Designing a nanobody against ribonuclease P protein component 4

The target is ribonuclease P protein component 4, a subunit of the enzyme that trims precursor tRNAs. Its site is mostly helical, with hydrophobic side chains set among acidic and basic ones.

Target sequence: MRSRDKPDWQKKIAQERIDILFDLAKKELRKHPERSKRYVQLARKIGLRYNIRFSKEEKRKFCKSCNTLLVPGYTSEVRLDKKTHAMSIKCLECNTIYRYPYK

Starting nanobody sequence: EVQLLESGGGEVQPGGSLRLSCAASGFTFSSNLMSWYRQAPGKQREWVSTISIVGSTYYAESVKGRFTISRDNAKNTLYLQMSSLRAEDTAVYYCATPAGIAPYLTEEDFAYWGQGTLVTVKP

Computed backbone of the complex, before any changes:
């Protein structure tokens, strides 16, 4: 199986690179938004290659549709719905909405 | 343009020590992971050790506790300190690095290889 063929040392280094790419995406977001999207895209590609699952918190940091780094009040809008106990995150670049449960 | 030059190989008695060096040029050394590989006669090339850009170190099981990888970013130099050497450590040792920001970290992504330095552990 290809997903379990990668040595542990490669997966750990892949995680380091994913973290660096998200930091770069954050740093470049305001001046070079297309570079920021590219860094998110690369991080996701590395994660797929090495079968590294993003946590729920990590998945909320980017738009799955357009690779925009999601920053509340800048590239995303966050709303809470007390009636349904759900949080919605809207990507302001592509208008995709993500819904998550909360307590 | 990228060059990797290994040195420090030679003959050594069992239980002895050697320090290999790899001088690097033609790329930003501090921004790239570096690895050591080795190839014994008649065998496939095998991974020995890797040091990441943040300094994390990783070792093949066969060399853990005996080999130490390190780097000096100011000198653009990679090191492998080998101790408690055994006959099965006899091989040509290569340093290697991937090209640019490669999306994968497989052996195929290691675009640059040195010519190697021979380590011979006497029987």

The nanobody meets the site with its CDR2 and CDR3 loops, while its framework residue W47 rests against target W9. Numbering runs sequentially along each chain, with no antibody scheme, and residues belong to the binder unless marked as the target's. All structures and binding effects here come from computation rather than measurement. Each mutant is built from the best design so far and compared with it.

1. What does L33T+I53G+Y58Q do, given that L33 in CDR1 grazes target I13 while, in CDR2, I53 meets target I20 and Y58 lies against target W9, K12 and I13 and hydrogen-bonds to target E16? The mutant ranks lower and has no reliable pose. Lost hydrophobic packing is a plausible cause, though no single substitution can be blamed.

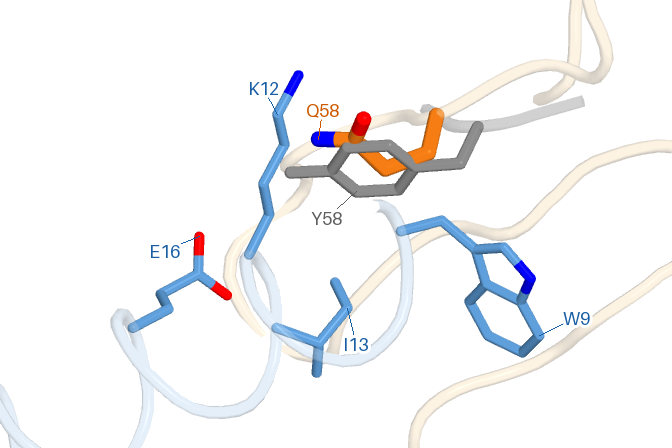
Y58Q is shown with the old side chain in gray, the new one in orange, and target W9, K12, I13 and E16 in blue. Throughout, dashed lines are the polar contacts of just the one model drawn; the text counts only contacts that most of the models share.

2. How does S52N+I101M fare, when S52 in CDR2 touches target I13 and hydrogen-bonds to target E16, and I101 in CDR3 only brushes target R17? The pair is expected to hurt. The complex is too uncertain to show new contacts, but asparagine may fit poorly where the smaller serine sits.

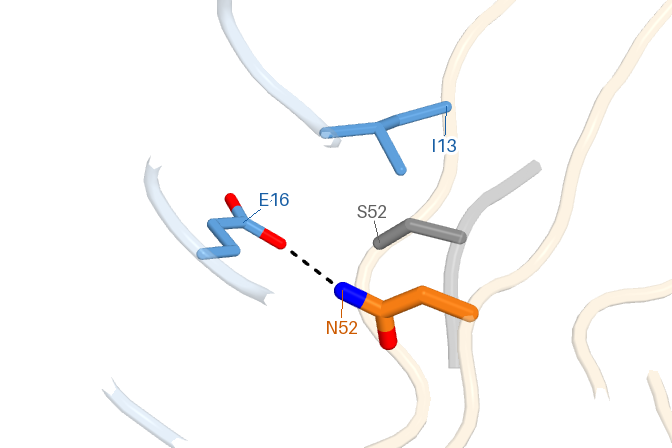
S52N is shown beside target I13 and E16.

3. What follows from L33I+V54T, where L33 lightly touches target I13 and V54 in CDR2 leans on target E16? The ranking hardly moves, so the starting design stays. I33 packs against target I13 and T54 adds a hydrogen bond to target E16, while S56 loses its own bond to that residue. The gains and the loss may cancel.

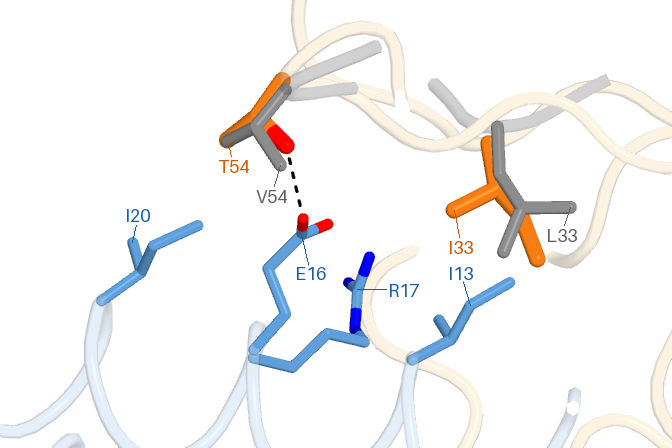
V54T and L33I appear with target I13, E16, R17 and I20.

4. What happens with Y58W alone, which replaces the tyrosine contacting target W9, K12, I13 and E16? It is predicted to diminish binding, and no dependable pose emerges. Being aromatic is apparently not enough here: tryptophan is bulkier, differently shaped and lacks the hydroxyl.

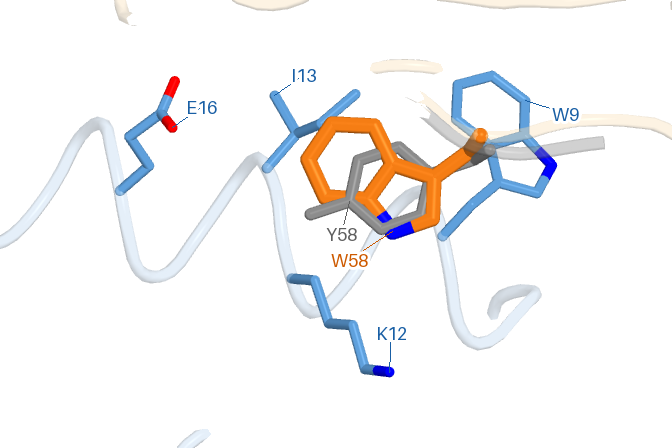
Y58W is drawn among target W9, K12, I13 and E16.

5. What about S52K+L105F, where S52 contacts target I13 and E16, and L105 in CDR3 nestles among target Q10, I13, A14 and Y50, its backbone hydrogen-bonding to target Q10 and Y50? This mutant ranks lower. It cannot be placed with confidence. A long lysine may crowd the serine's space, but the effects of the two substitutions are not separated.

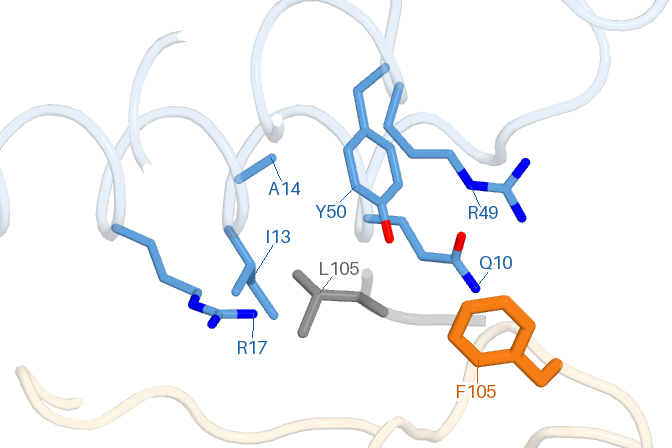
L105F, laid onto the earlier design's pose, is shown with target Q10, I13, A14, R17 and Y50.

6. How does T50F+P103I+L105E compare, given that T50 in CDR2 meets target W9 and I13, P103 in CDR3 skims target I46 and Y50, and L105 fills the patch around target I13, A14 and Y50? The combination is expected to hurt, and its pose is unresolved. Burying a glutamate in place of leucine is probably costly, and the bulk of F50 may add to that.

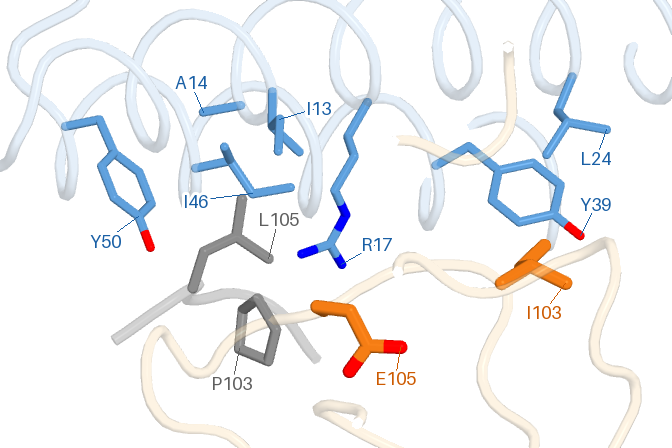
L105E and P103I are overlaid on the earlier design's pose, with target I13, A14, R17, I46 and Y50.

7. What is the effect of T50M+S52I, which replaces small hydroxyl-bearing residues facing target W9, I13 and E16? Predicted binding diminishes, with no trustworthy pose. Both new side chains are larger, and isoleucine cannot supply serine's side-chain hydrogen bond to target E16. Either feature could matter.

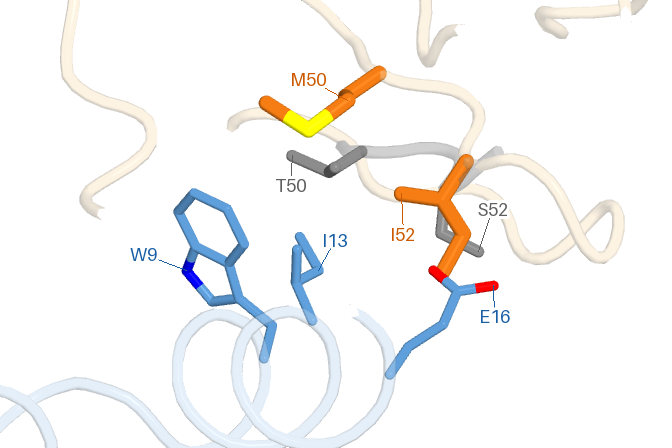
S52I and T50M are shown with target W9, I13 and E16.

8. Where does I53L+Y58N+P103L rank, when I53 touches target I20, Y58 spans target W9, K12, I13 and E16, and P103 grazes target I46 and Y50? It ranks lower. Without a reliable pose the cause stays open, although loss of the tyrosine ring would fit the earlier changes at position 58.

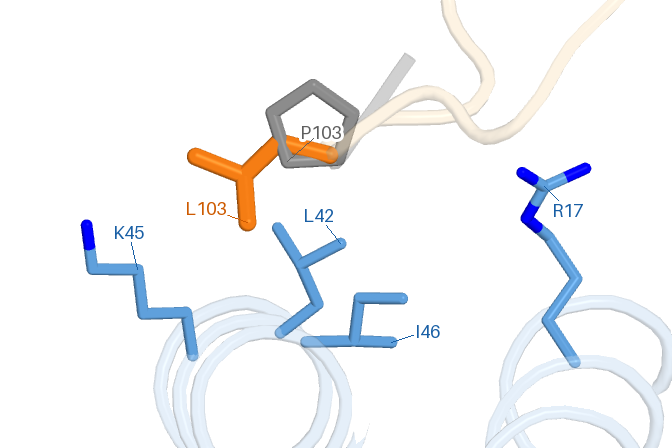
P103L appears with target R17, L42, K45 and I46.

9. What comes of S52Y+Y58W+Y104S, where S52 and Y58 share target I13 and E16, and Y104 in CDR3 lies against target R49? It is predicted to diminish binding, and the placement is uncertain. Y58W is already unfavorable alone, so this mutant says little about the other two substitutions.

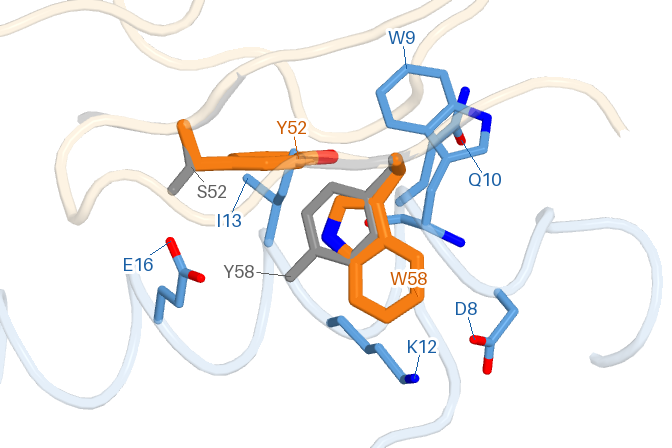
Y58W and S52Y are superimposed on the earlier design's pose, with target W9, K12, I13 and E16.

10. What does T106D do to a CDR3 residue that rests against K6, in a loop of the target? It is predicted to boost binding and gives the best design so far. D106 forms salt bridges with target K6 and R49. Elsewhere, D109 pairs with target R49 and P103 settles against target R17. A negative charge likely suits this basic edge of the site.

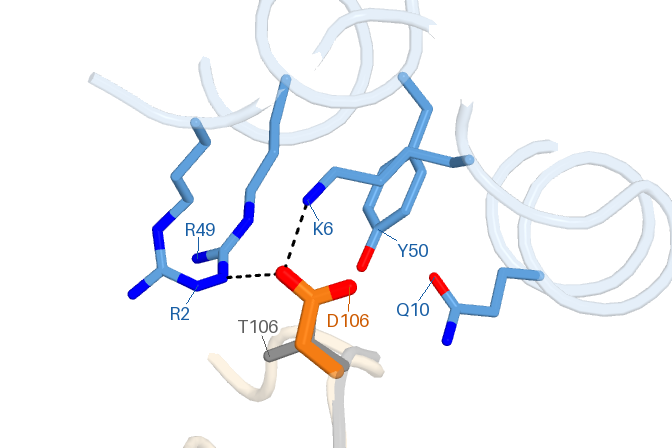
T106D is shown with target R2, K6, Q10, R49 and Y50.

11. How does P103G+L105I fare, with P103 now against target R17 and L105 against target Q10, I13 and Y50? Predicted binding is essentially unchanged, and the pair is not kept. I105 preserves leucine's contacts, the backbones of G100, I101 and G103 hydrogen-bond to target R17, and I101 reaches target I20. The contacts do not explain why no gain follows, though glycine's flexibility may carry a cost.

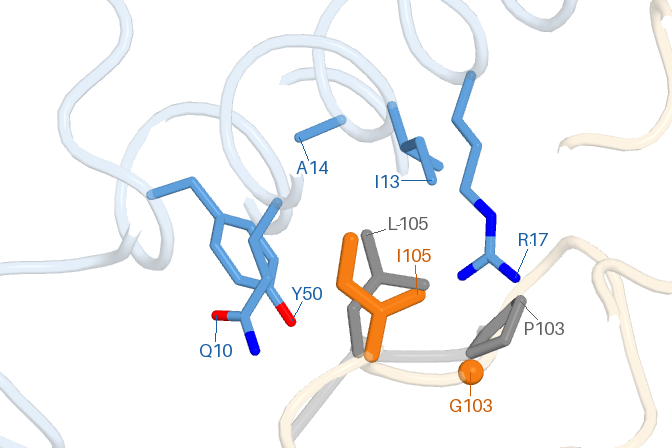
L105I and P103G are drawn with target Q10, I13, A14, R17 and Y50.

12. What happens with S56Y+I101D+D106N, where S56 in CDR2 hydrogen-bonds to target E16, I101 brushes target L42, and D106 pairs with target K6 and R49? The mutant ranks far lower and yields no credible pose. Neutral asparagine cannot keep the salt bridges, which probably contributes, but the other substitutions may hurt too.

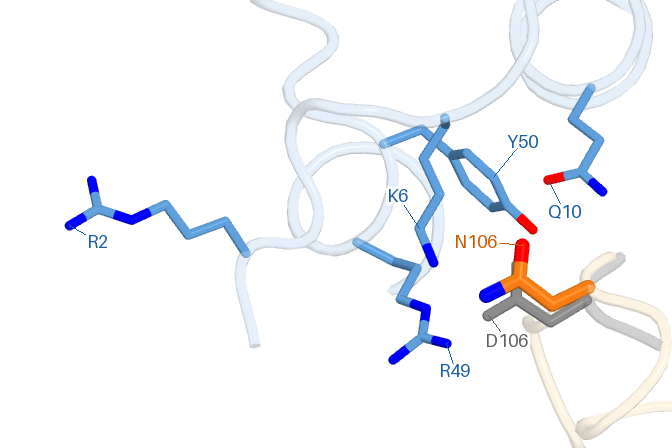
D106N appears with target R2, K6, Q10, R49 and Y50.

13. What about V54R+P103S, where V54 leans on target E16 and P103 on target R17? The pair is expected to help and is carried forward with T106D. R54 lies along target E16 and I20 and forms a salt bridge with target D23. The backbones of I53 and R54 hydrogen-bond to target E16, and those of G100, I101 and S103 to target R17, while S56 loses its bond to target E16 and D109 its bridge to target R49. Similar bonds to target R17 bring no gain in mutant 11, hinting that the new charge pair matters, but neither substitution is tested alone.

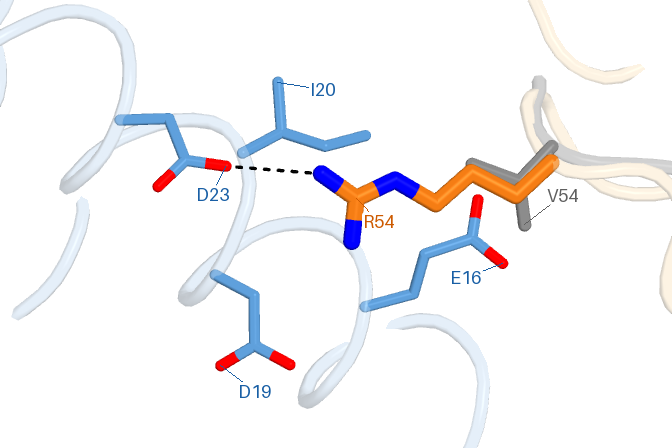
V54R is shown with target E16, D19, I20 and D23.

14. How does D106P compare, replacing an aspartate that bridges to target K6 and R49 and now hydrogen-bonds to target Q10? It is predicted to diminish binding sharply. P106 makes only glancing contact with target R49 and Y50. I101 also loses its packing against target R17 and I20, as does A102 against target L42. Besides removing the charge, proline may distort the loop.

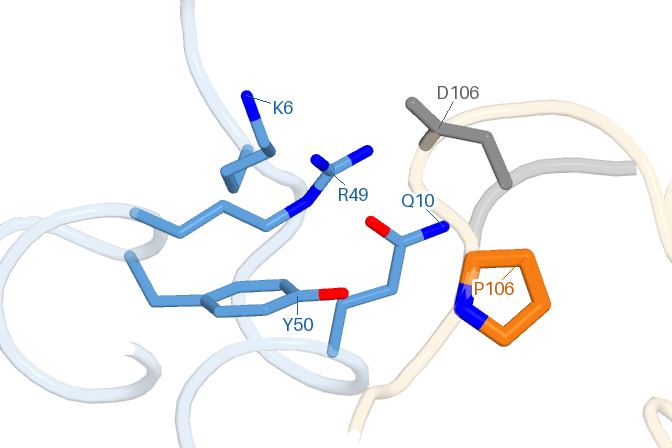
D106P is drawn with target K6, Q10, R49 and Y50.

15. What follows from I53T+S56D+I101V, where I53 contacts target E16 and I20, S56 just reaches target E16, and I101 contacts target R17 and I20? These substitutions are expected to hurt. T53 and V101 still hydrogen-bond to the target but lose their packing, and D56 sits close to target E16. R54 lets go of target I20 and D23, although D109 regains target R49. Repulsion between like charges and reduced hydrophobic contact are likely causes.

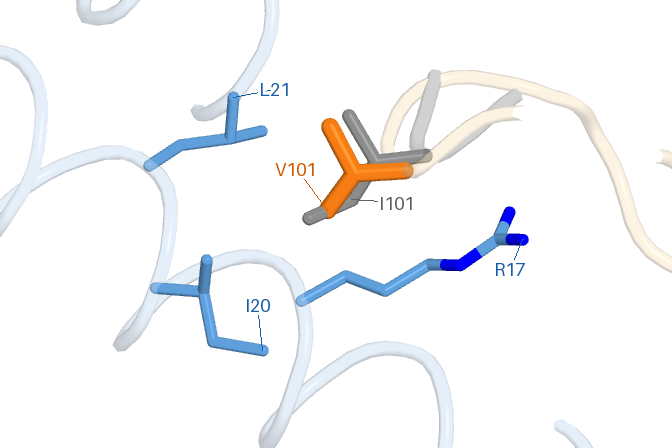
I101V appears beside target R17, I20 and L21.

16. Where does S52P+R54S+Y58D rank, when S52 meets target I13 and E16, R54 meets target E16, I20 and D23, and Y58 covers target W9, K12 and I13? It ranks much lower, with no pose firm enough to interpret. Removing a hydroxyl, a positive charge and an aromatic ring together probably undoes much of CDR2's contribution.

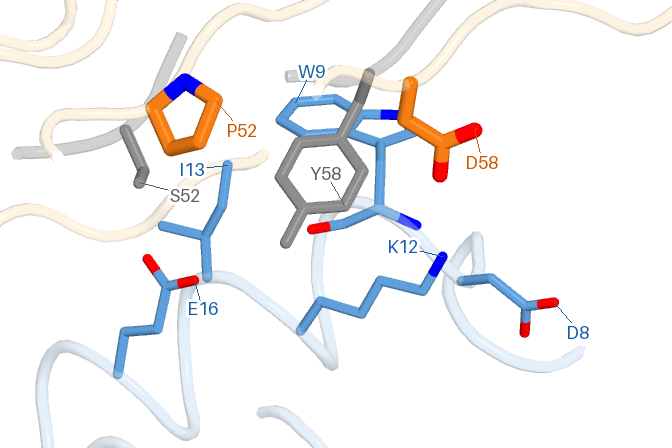
Y58D and S52P are shown with target D8, W9, K12, I13 and E16.

17. What does L105D do alone, replacing the leucine set against target Q10, I13 and Y50? It is expected to hurt severely. D105 holds no lasting contact with the target, and D106 loses its hydrogen bond to target Q10, though D109 pairs with target R49. A short, charged side chain seems ill suited to this largely nonpolar patch.

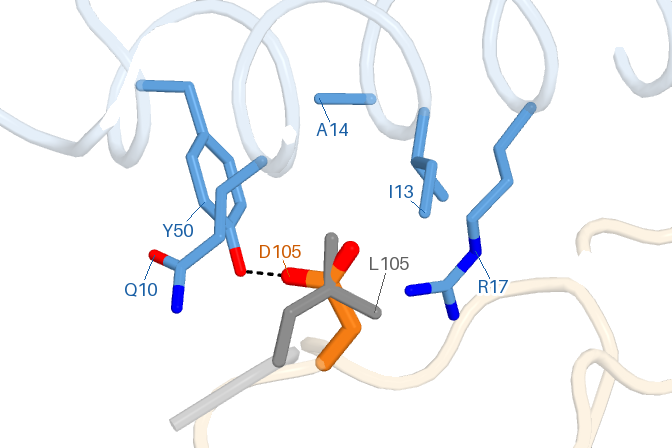
L105D is drawn with target Q10, I13, A14, R17 and Y50.

18. How does A99L+A102T+L105F fare in CDR3, where A99 has no stable target contact, A102 touches target L42, and L105 meets target Q10, I13 and Y50? The mutant ranks higher and is kept. F105 retains leucine's contacts and adds target A14 and R17, T102 stays against target L42, and L99 still makes no lasting contact. Y104 gains packing against target I46 and Y50, and the D106 backbone bonds to target Y50, while L33, T50 and S52 stop packing against target I13. The ring may fill its patch more fully, though its effect is not isolated. This also makes S52K the likelier problem in mutant 5.

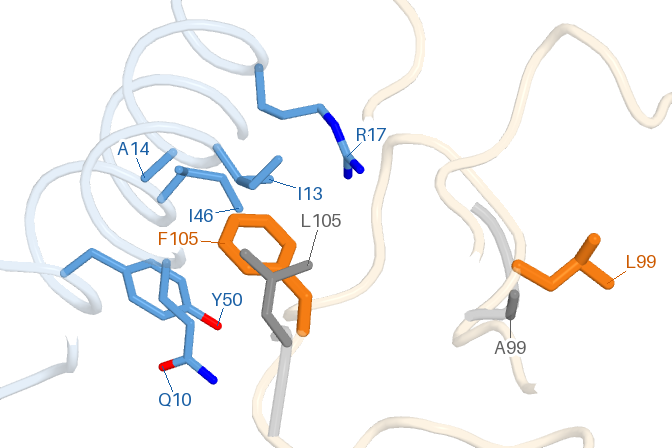
L105F and A99L appear with target Q10, I13, A14, R17, I46 and Y50.

The best design overall is V54R+A99L+A102T+P103S+L105F+T106D. It ranks far higher than the start, and its interface is predicted with moderate confidence.

Final sequence: EVQLLESGGGEVQPGGSLRLSCAASGFTFSSNLMSWYRQAPGKQREWVSTISIRGSTYYAESVKGRFTISRDNAKNTLYLQMSSLRAEDTAVYYCATPLGITSYFDEEDFAYWGQGTLVTVKP

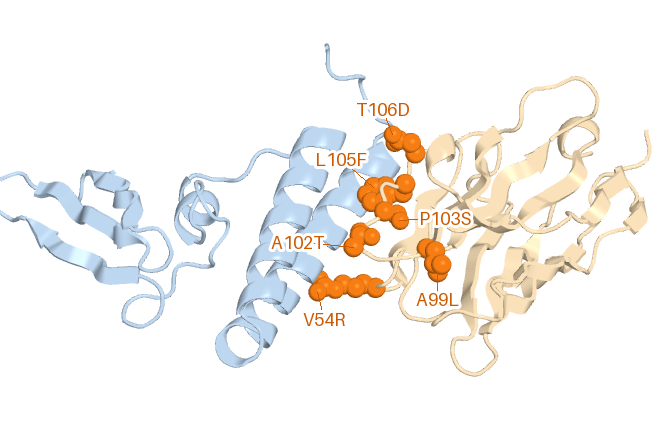
The whole final complex shows the target in pale blue and the binder in pale orange, with side chains that differ from the start as orange spheres.

In CDR3, the predictions favor a hydrophobic residue at 105 against target Q10, I13 and Y50, with phenylalanine in the best design, and an aspartate at 106 for target K6 and R49. Around them, Y104 covers target I46, R49 and Y50, E108 pairs with target R49, and the backbone at 100, 101 and 103 hydrogen-bonds to target R17.

In CDR2, they favor small polar residues at 50 and 52, isoleucine at 53 against target I20, arginine at 54 reaching target D23, and tyrosine at 58 over target W9, K12 and I13. Except at 58, these CDR2 preferences rest on combined substitutions and are less certain.

The predictions argue against an acid at 105, proline or loss of charge at 106, and replacing Y58, even with tryptophan. More tentatively, they disfavor bulky residues at 50 and 52 and a negative charge at 56 beside target E16.